# Varying a nanobody against a cyanobacterial nucleotidyltransferase

The target, a nucleotidyltransferase from Cyanobacteriota: MIDQATIYQRLNLTPEQLADFCKQHHILELSLFGSILRDDFRAESDVDVMVQFHPDAHPTFSTLDDMETELKTLFDRDVDLITRKGIEASRNHLRRHNILSSAQVIYGTRSTVSTGHAPISRTDHDLHSSVHQKSVSE

The starting nanobody, numbered sequentially along its chain: QVQLVESGGGLVQAGGSLRLSCAASGSISSIYTMGWYRQAPGKERELVAAIFNSGGRTYYADSVKGRFTISRDNAKNTVYLQMNSLKPEDTAVYYCAAYDRKSRTTYWGQGTQVTVSS

Co-folded model of the target and the binder:
């Protein structure tokens, strides 16, 4: 597992910038996968992003398009955006396994004990798991 | 401009399956996203599934994860929604929709009723 500080340095990104984006778009958890987590990451590499939305999110075609555009600006490069639920439903078992086993959470979750880093955002009283959409009153 | 023709709705028992189809025609060169919204009585319309022009990327609402599959036949400009393991909570009018990224306009089909009996 790569150090989160290294990831933020690679993207020239602050945890506050990412947290603000995720809060604006009702994102519970944002993970990265692919080359951003490896030594072969290059200046022109796309960033592979996986998101999980809050149950109170109301995505539309236009908000999903806006989110992708904002991430391209924030990361200063092309992004490939998928949802956790989308990849969990994939019939491509090898791709599903590879993504879910290698993805690294950089925003969200109530615990980051395995990485030693504090969560980028505060998650109040949620019994959230980083691998499940939580159904709450929000 | 953009015309969307839906088919495949109907009445089905819980646990059953339906496949919705939506063919797009007209000024479709700028359509970036196609997909399905649904609206149950007394609720707001919600995005159910989407498929994007780039790379066949998809989106699914949490409530349908693992049960619904969206696909696209680019030669026919048609999207499909395969709905499996249907629940009474899936009862709604399902609207095909297409998003023109250039004009930032969403076009809507007329809707097709899906009714899942327990």
């Amino acid at each position: 597992m790569i150090d989160q500080a290294t990831i933020y340095q690679r993207l020239n990104l602050t945890p506050e910038q990412l947290a603000d984006f995720c809060k604006q778009h009702h994102i519970l958890e944002l993970s990265l996968f692919g080359s951003i987590l490896r030594d072969d990451f290059r200046a022109e590499s796309d960033v592979d992003v996986m998101v999980q939305f809050h149950p109170d999110a109301h995505p539309t075609f236009s908000t999903l398009d806006d989110m992708e555009t904002e991430l391209k600006t924030l990361f200063d490069r092309d992004v490939d955006l998928i949802t956790r639920k989308g990849i969990e439903a994939s019939r491509n078992h090898l791709r599903r396994h590879n993504i879910l086993s290698s993805a690294q959470v950089i925003y969200g979750t109530r615990s980051t004990v395995s990485t030693g880093h504090a969560p980028i955002s505060r998650t109040d009283h949620d019994l959230h798991s980083s691998v499940h959409q939580k159904s709450v009153s929000e | 401009q953009v015309q969307l023709v839906e088919s495949g709705g109907g009445l089905v028992q819980a646990g059953g399956s339906l496949r919705l189809s939506c063919a797009a025609s007209g000024s479709i060169s700028s359509i970036y996203t196609m997909g399905w919204y649904r609206q149950a009585p007394g609720k707001e319309r919600e995005l159910v599934a989407a498929i994007f022009n780039s790379g066949g990327r998809t989106y699914y609402a949490d409530s349908v994860k693992g049960r619904f599959t969206i696909s696209r036949d680019n030669a026919k400009n048609t999207v499909y929604l395969q709905m499996n393991s249907l629940k009474p909570e899936d009862t709604a009018v399902y609207y095909c929709a297409a998003y023109d990224r250039k004009s930032r306009t969403t076009y809507w089909g007329q809707g097709t009723q899906v009714t899942v009996s327990s």

All structures and binding changes described here are computed predictions, not measurements.

## Variant 1

Introducing Phe52 to Tyr, Gly56 to Asp and Thr58 to Tyr into the binder's CDR2 loop increases its predicted affinity. Neither Gly56 nor Thr58 has a steady partner, whereas Asp56 forms a salt bridge and a backbone hydrogen bond with target Arg95, and Tyr58 rests against target Gly86. Tyr52 only grazes target Leu64, where Phe52 sits snugly. The new charge pair plausibly helps, though the changes share the credit. This variant becomes the parent sequence.

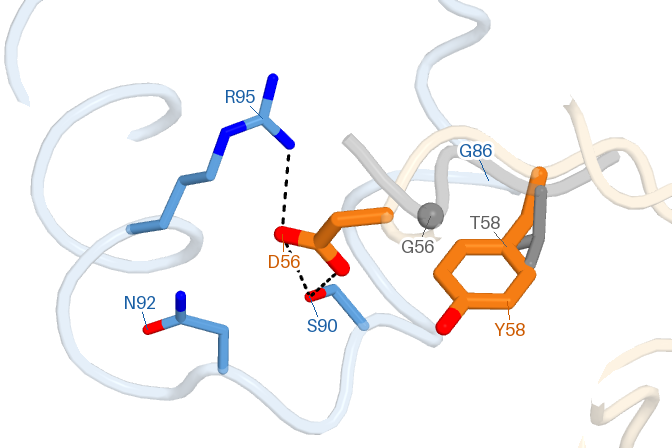
Gly56 to Asp and Thr58 to Tyr near target Gly86 and Arg95, with the old binder laid onto the new pose (old side chains gray, new orange, target blue). Only one of the repeated predictions is pictured each time, with dashes for its possible hydrogen bonds; a bond that most other predictions lack is treated as absent in the text.

## Variant 2

The variant with Thr33 to Ile in CDR1 and Tyr99 to Phe in CDR3 is predicted to be beneficial. Both positions touch target Phe61 before and after. Phe99 also stays against target Ser62 and Asp65, but gives up the tyrosine's hydrogen bond to Asp65. Each change removes a hydroxyl, which suggests that the Phe61 ring prefers greasier surroundings. Both are carried forward.

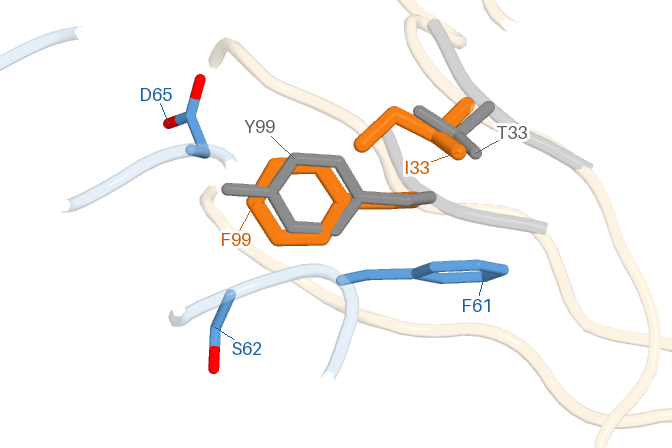
Tyr99 to Phe and Thr33 to Ile beside target Phe61, Ser62 and Asp65.

## Variant 3

The changes are Tyr32 to Ser in CDR1 and Arg57 to Ser in CDR2, and the computed verdict is destabilizing for binding. Both old residues hold target Glu68, Tyr32 by a hydrogen bond and Arg57 by a salt bridge. Ser32 bonds to target Asp65 instead, and Ser57 keeps a bond to the backbone of target Leu81. Neither short side chain reaches Glu68, a likely reason for the loss. The parent sequence stays.

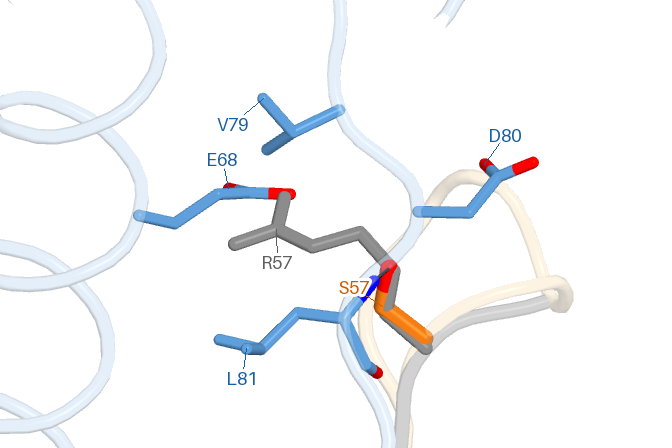
Arg57 to Ser near target Glu68, Asp80 and Leu81, with the old binder laid onto the new pose.

## Variant 4

After Ser54 to Tyr in CDR2 and Lys102 to Pro in CDR3, the binder is expected to gain affinity over the parent sequence. Ser54 has no lasting contact, but the longer Tyr54 lies against target Asp80 and hydrogen-bonds to it. Neighboring Gly55 gains a backbone hydrogen bond to target Arg95, while binder Tyr58 leaves Gly86. Position 102 has no steady partner either way, so Tyr54 is the more visible explanation, although proline could help by stiffening its loop. Both changes join the parent sequence.

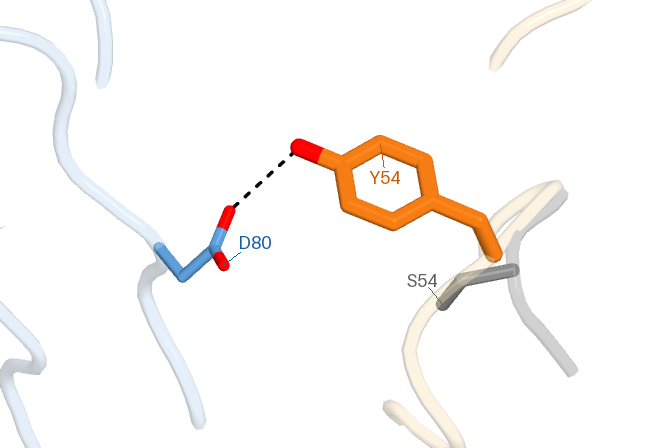
Ser54 to Tyr beside target Asp80.

## Variant 5

Introducing Tyr54 to Phe, Tyr58 to Thr and Ala97 to Met sharply decreases predicted affinity. The variant cannot be placed reliably on the target, so only the old contacts offer clues. Phe54 lacks the hydroxyl for bonding to target Asp80, and methionine may crowd target Phe61 where CDR3's small Ala97 fits. Tyr58 bonds to target Thr83 through its backbone, which threonine could in principle also do. None of the changes is kept.

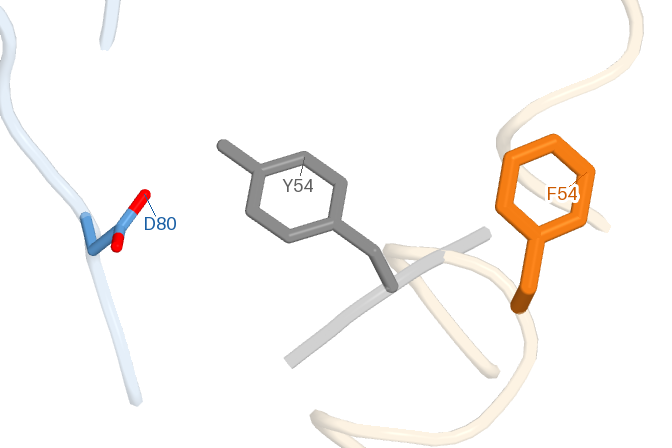
Tyr54 to Phe near target Asp80, with the variant laid onto the earlier design's pose.

## Variant 6

The variant with Ala50 to Phe, Tyr54 to Lys and Phe99 to Tyr is predicted to be strongly detrimental. Lys54 makes no steady contact with target Asp80 despite its opposite charge, while Tyr99 regains the hydrogen bond to target Asp65. In CDR2, Phe50 reaches target Leu64 as well as Phe61, but the pose shifts. In the binder's framework, Tyr37 loses its bond to the Phe61 backbone and Leu47 leaves target Pro59 and Thr60. The added bulk may be prying these surfaces apart. The parent sequence stands.

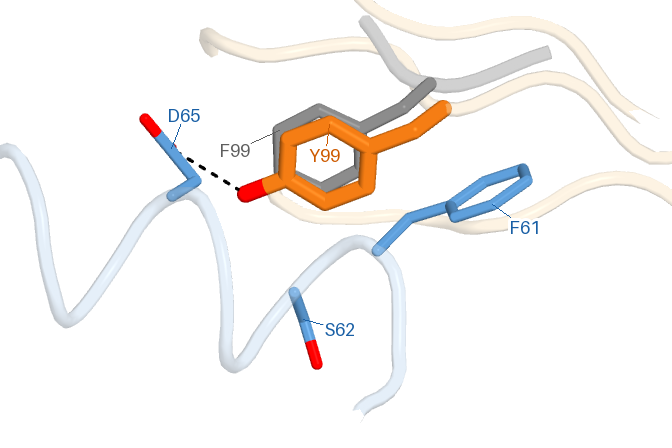
Phe99 to Tyr beside target Phe61, Ser62 and Asp65.

## Variant 7

Here the changes are Gly35 to Ala, Tyr54 to Thr and Arg57 to Asp, and the computed verdict is heavily destabilizing for binding. No trustworthy pose emerges. Asp57 would put a negative charge where arginine pairs with target Glu68, and Thr54 is probably too short to reach target Asp80. Gly35 in CDR1 only brushes target Phe61, so the effect of an added methyl is unclear. The variant is dropped.

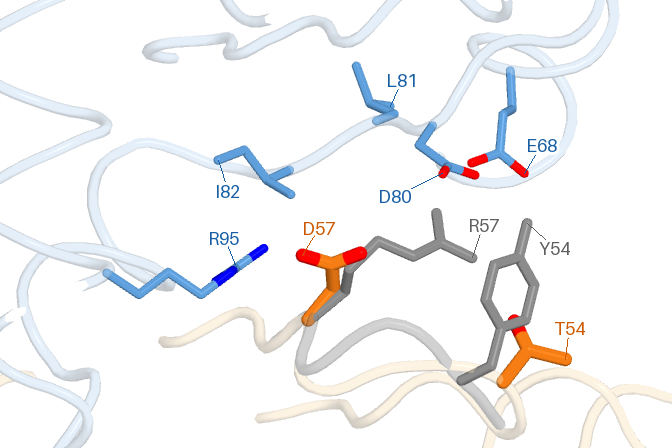
Arg57 to Asp and Tyr54 to Thr near target Glu68, Asp80 and Leu81, laid onto the earlier design's pose.

## Variant 8

After Tyr52 to Asp and Ala97 to Thr, the binder is expected to show a large loss in affinity relative to the parent sequence. Its placement is uncertain, leaving any explanation tentative. Asp52 would bring a charge near the hydrophobic target Leu64, and Thr97 would set a branched, polar group against target Phe61. Neither change is retained.

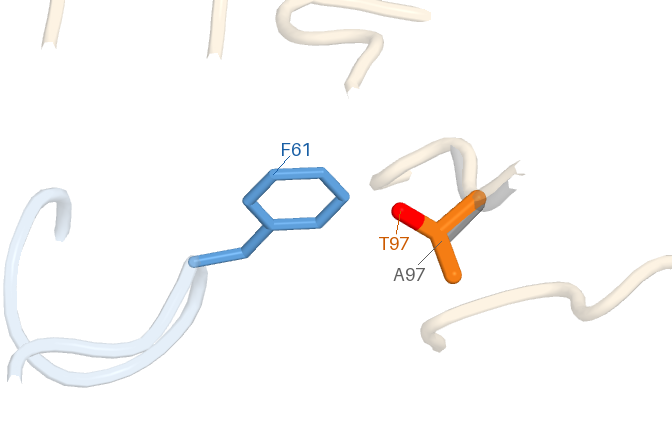
Ala97 to Thr beside target Phe61, laid onto the earlier design's pose.

## Variant 9

Introducing Tyr54 to Thr, Arg57 to Gln and Tyr59 to Trp into CDR2 greatly decreases predicted affinity. Trp59 keeps the tyrosine's contacts with target Phe53 and Pro59 and adds Thr83. However, Thr54 lets go of target Asp80, neutral Gln57 loses the salt bridge to target Glu68, and binder Gly55 and Asp56 lose their bonds to target Arg95. Extra packing apparently cannot replace this polar network, and the parent sequence remains.

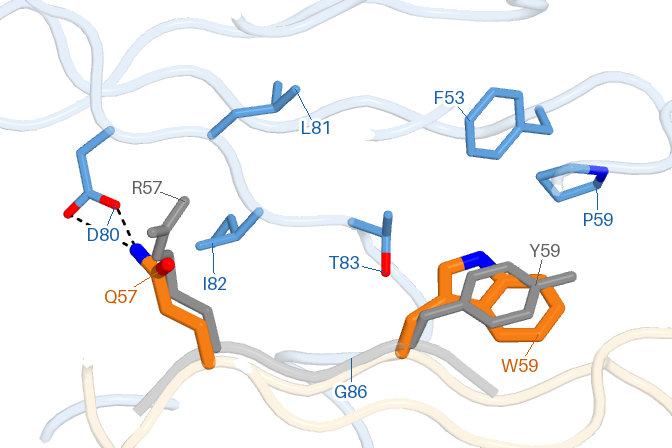
Tyr59 to Trp and Arg57 to Gln among target Phe53, Pro59, Asp80, Leu81 and Thr83.

## Variant 10

The variant with Asp56 to Gln and Tyr59 to Lys is predicted to be severely detrimental. It has no dependable pose. Glutamine cannot reproduce the Asp56 salt bridge with target Arg95, and charged lysine seems a poor substitute for a ring lying against target Phe53 and Pro59. Either could be responsible, and both are discarded.

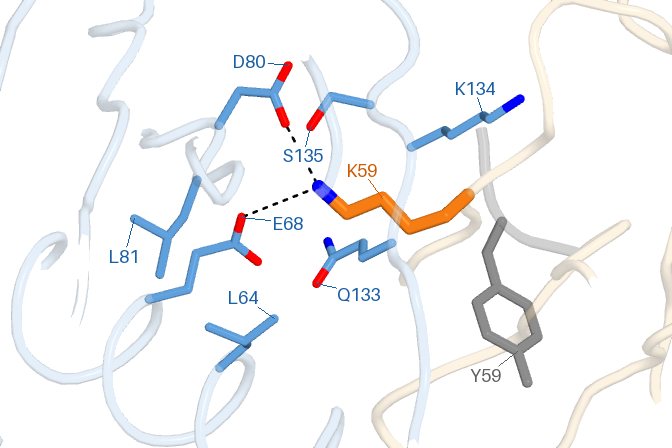
Tyr59 to Lys, with target residues including Leu64, Glu68, Asp80 and Leu81.

## Variant 11

For Tyr32 to Met and Gly35 to Lys, both in CDR1, the computed verdict is strongly destabilizing for binding. The complex is too uncertain to read new contacts from. Methionine would forfeit the Tyr32 hydrogen bond to target Glu68, and lysine would need room for a long, charged side chain near target Phe61. The parent sequence is unchanged.

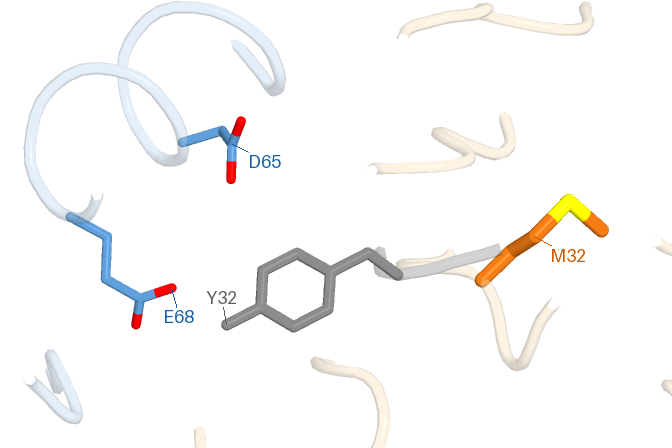
Tyr32 to Met near target Asp65 and Glu68, laid onto the earlier design's pose.

## Variant 12

After Tyr58 to Gln and Arg101 to Tyr, the binder is expected to lose affinity. Gln58 preserves the backbone hydrogen bond to target Thr83. In CDR3, though, Arg101 forms salt bridges with target Asp65 and Glu68, whereas Tyr101 merely skims Asp65. Binder Tyr54 also comes away from target Asp80. Removing a positive charge from an acidic patch is a likely cause, and the changes are set aside.

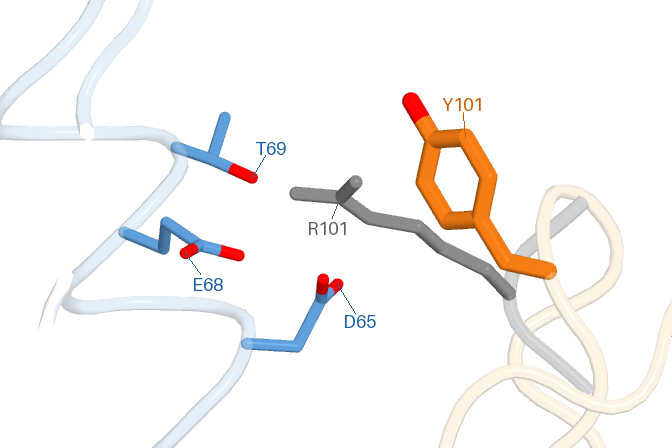
Arg101 to Tyr beside target Asp65, Glu68 and Thr69.

## Variant 13

Introducing Arg57 to Thr, Phe99 to His and Arg104 to Tyr steeply decreases predicted affinity. Thr57 touches target Gly86 instead of pairing with Glu68. In CDR3, Tyr104 leans on target Asp65 without the arginine's salt bridges to Asp65 and Asp66. His99 stays on target Phe61 and adds a hydrogen bond to Asp65, which seems too little to offset the missing charge pairs. The parent sequence carries on.

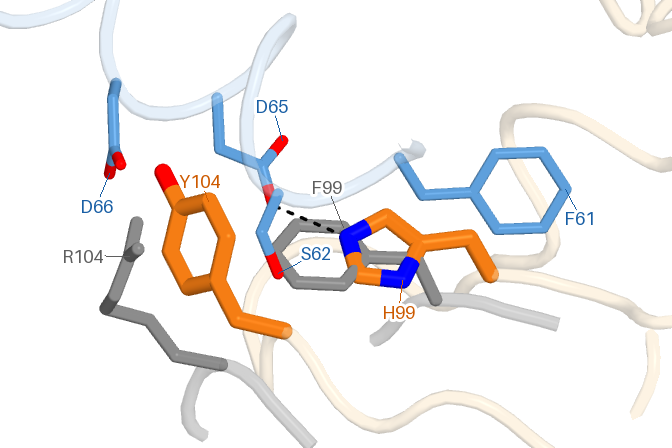
Phe99 to His and Arg104 to Tyr near target Phe61, Ser62, Asp65 and Asp66.

## Variant 14

The variant with Ile28 to Thr, Ile33 to Asn and Asp56 to Gly is predicted to be highly detrimental. Position 28 in CDR1 has no stable contact in either form. Polar Asn33 loses the isoleucine's hold on target Phe61, and Gly56 hardly meets target Arg95. The pose shifts, perhaps because separate anchors loosen together, and the binder's Tyr32 and Tyr54 lose their hydrogen bonds. Nothing is carried forward.

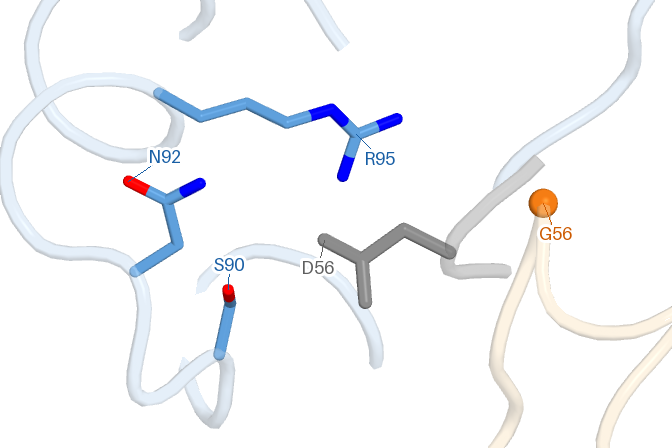
Asp56 to Gly near target Ser90, Asn92 and Arg95.

## Variant 15

The changes are Asp56 to Thr and Tyr59 to Arg, and the computed verdict is greatly destabilizing for binding. No reliable pose is available to explain it. Threonine lacks the charge to pair with target Arg95, and arginine, like lysine before it, may suit the nonpolar target Phe53 and Pro59 poorly. The parent sequence is kept.

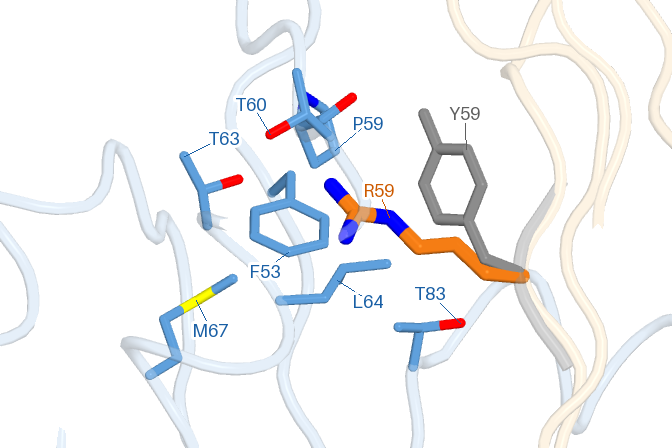
Tyr59 to Arg near target Phe53, Pro59, Leu64 and Thr83, laid onto the earlier design's pose.

## What the predictions favor

The best design is variant 4, predicted to bind far better than the start and modelled with a confident interface. It carries Thr33 to Ile, Phe52 to Tyr, Ser54 to Tyr, Gly56 to Asp, Thr58 to Tyr, Tyr99 to Phe and Lys102 to Pro.

Its sequence: QVQLVESGGGLVQAGGSLRLSCAASGSISSIYIMGWYRQAPGKERELVAAIYNYGDRYYYADSVKGRFTISRDNAKNTVYLQMNSLKPEDTAVYYCAAFDRPSRTTYWGQGTQVTVSS

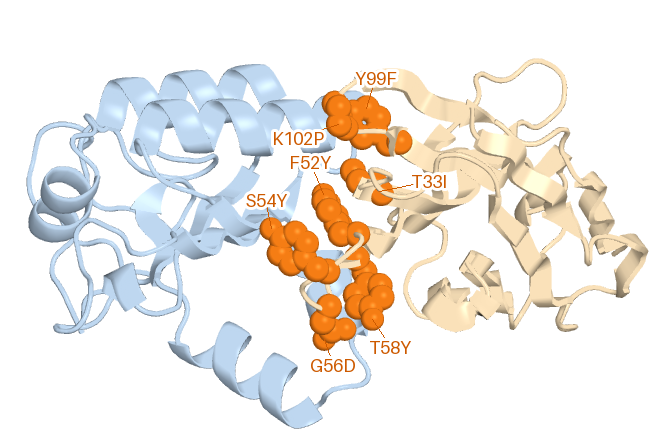
The final complex, with the target pale blue, the binder pale orange and side chains that differ from the start as orange spheres.

Every variant combines changes, so preferences at single positions are inferences. Around target Phe61, the predictions favor a largely hydrophobic pocket: binder Ile33 and Phe99, supported by Tyr37, Leu47 and Thr106, with small residues at 35, 50 and 97.

Along the target's acidic helix, at Asp65, Asp66 and Glu68, they favor arginines at binder positions 57, 101 and 104, plus a hydrogen bond from Tyr32. Elsewhere in CDR2, they favor Tyr54 reaching target Asp80, an acidic residue at 56 facing target Arg95, and an aromatic ring at 59 against target Phe53 and Pro59.

Designs fare worse in the predictions when they bring bulk to the pocket's small positions, add polarity around Phe61, put a positive charge at 59, or give up the charge pairs with the acidic helix and Arg95.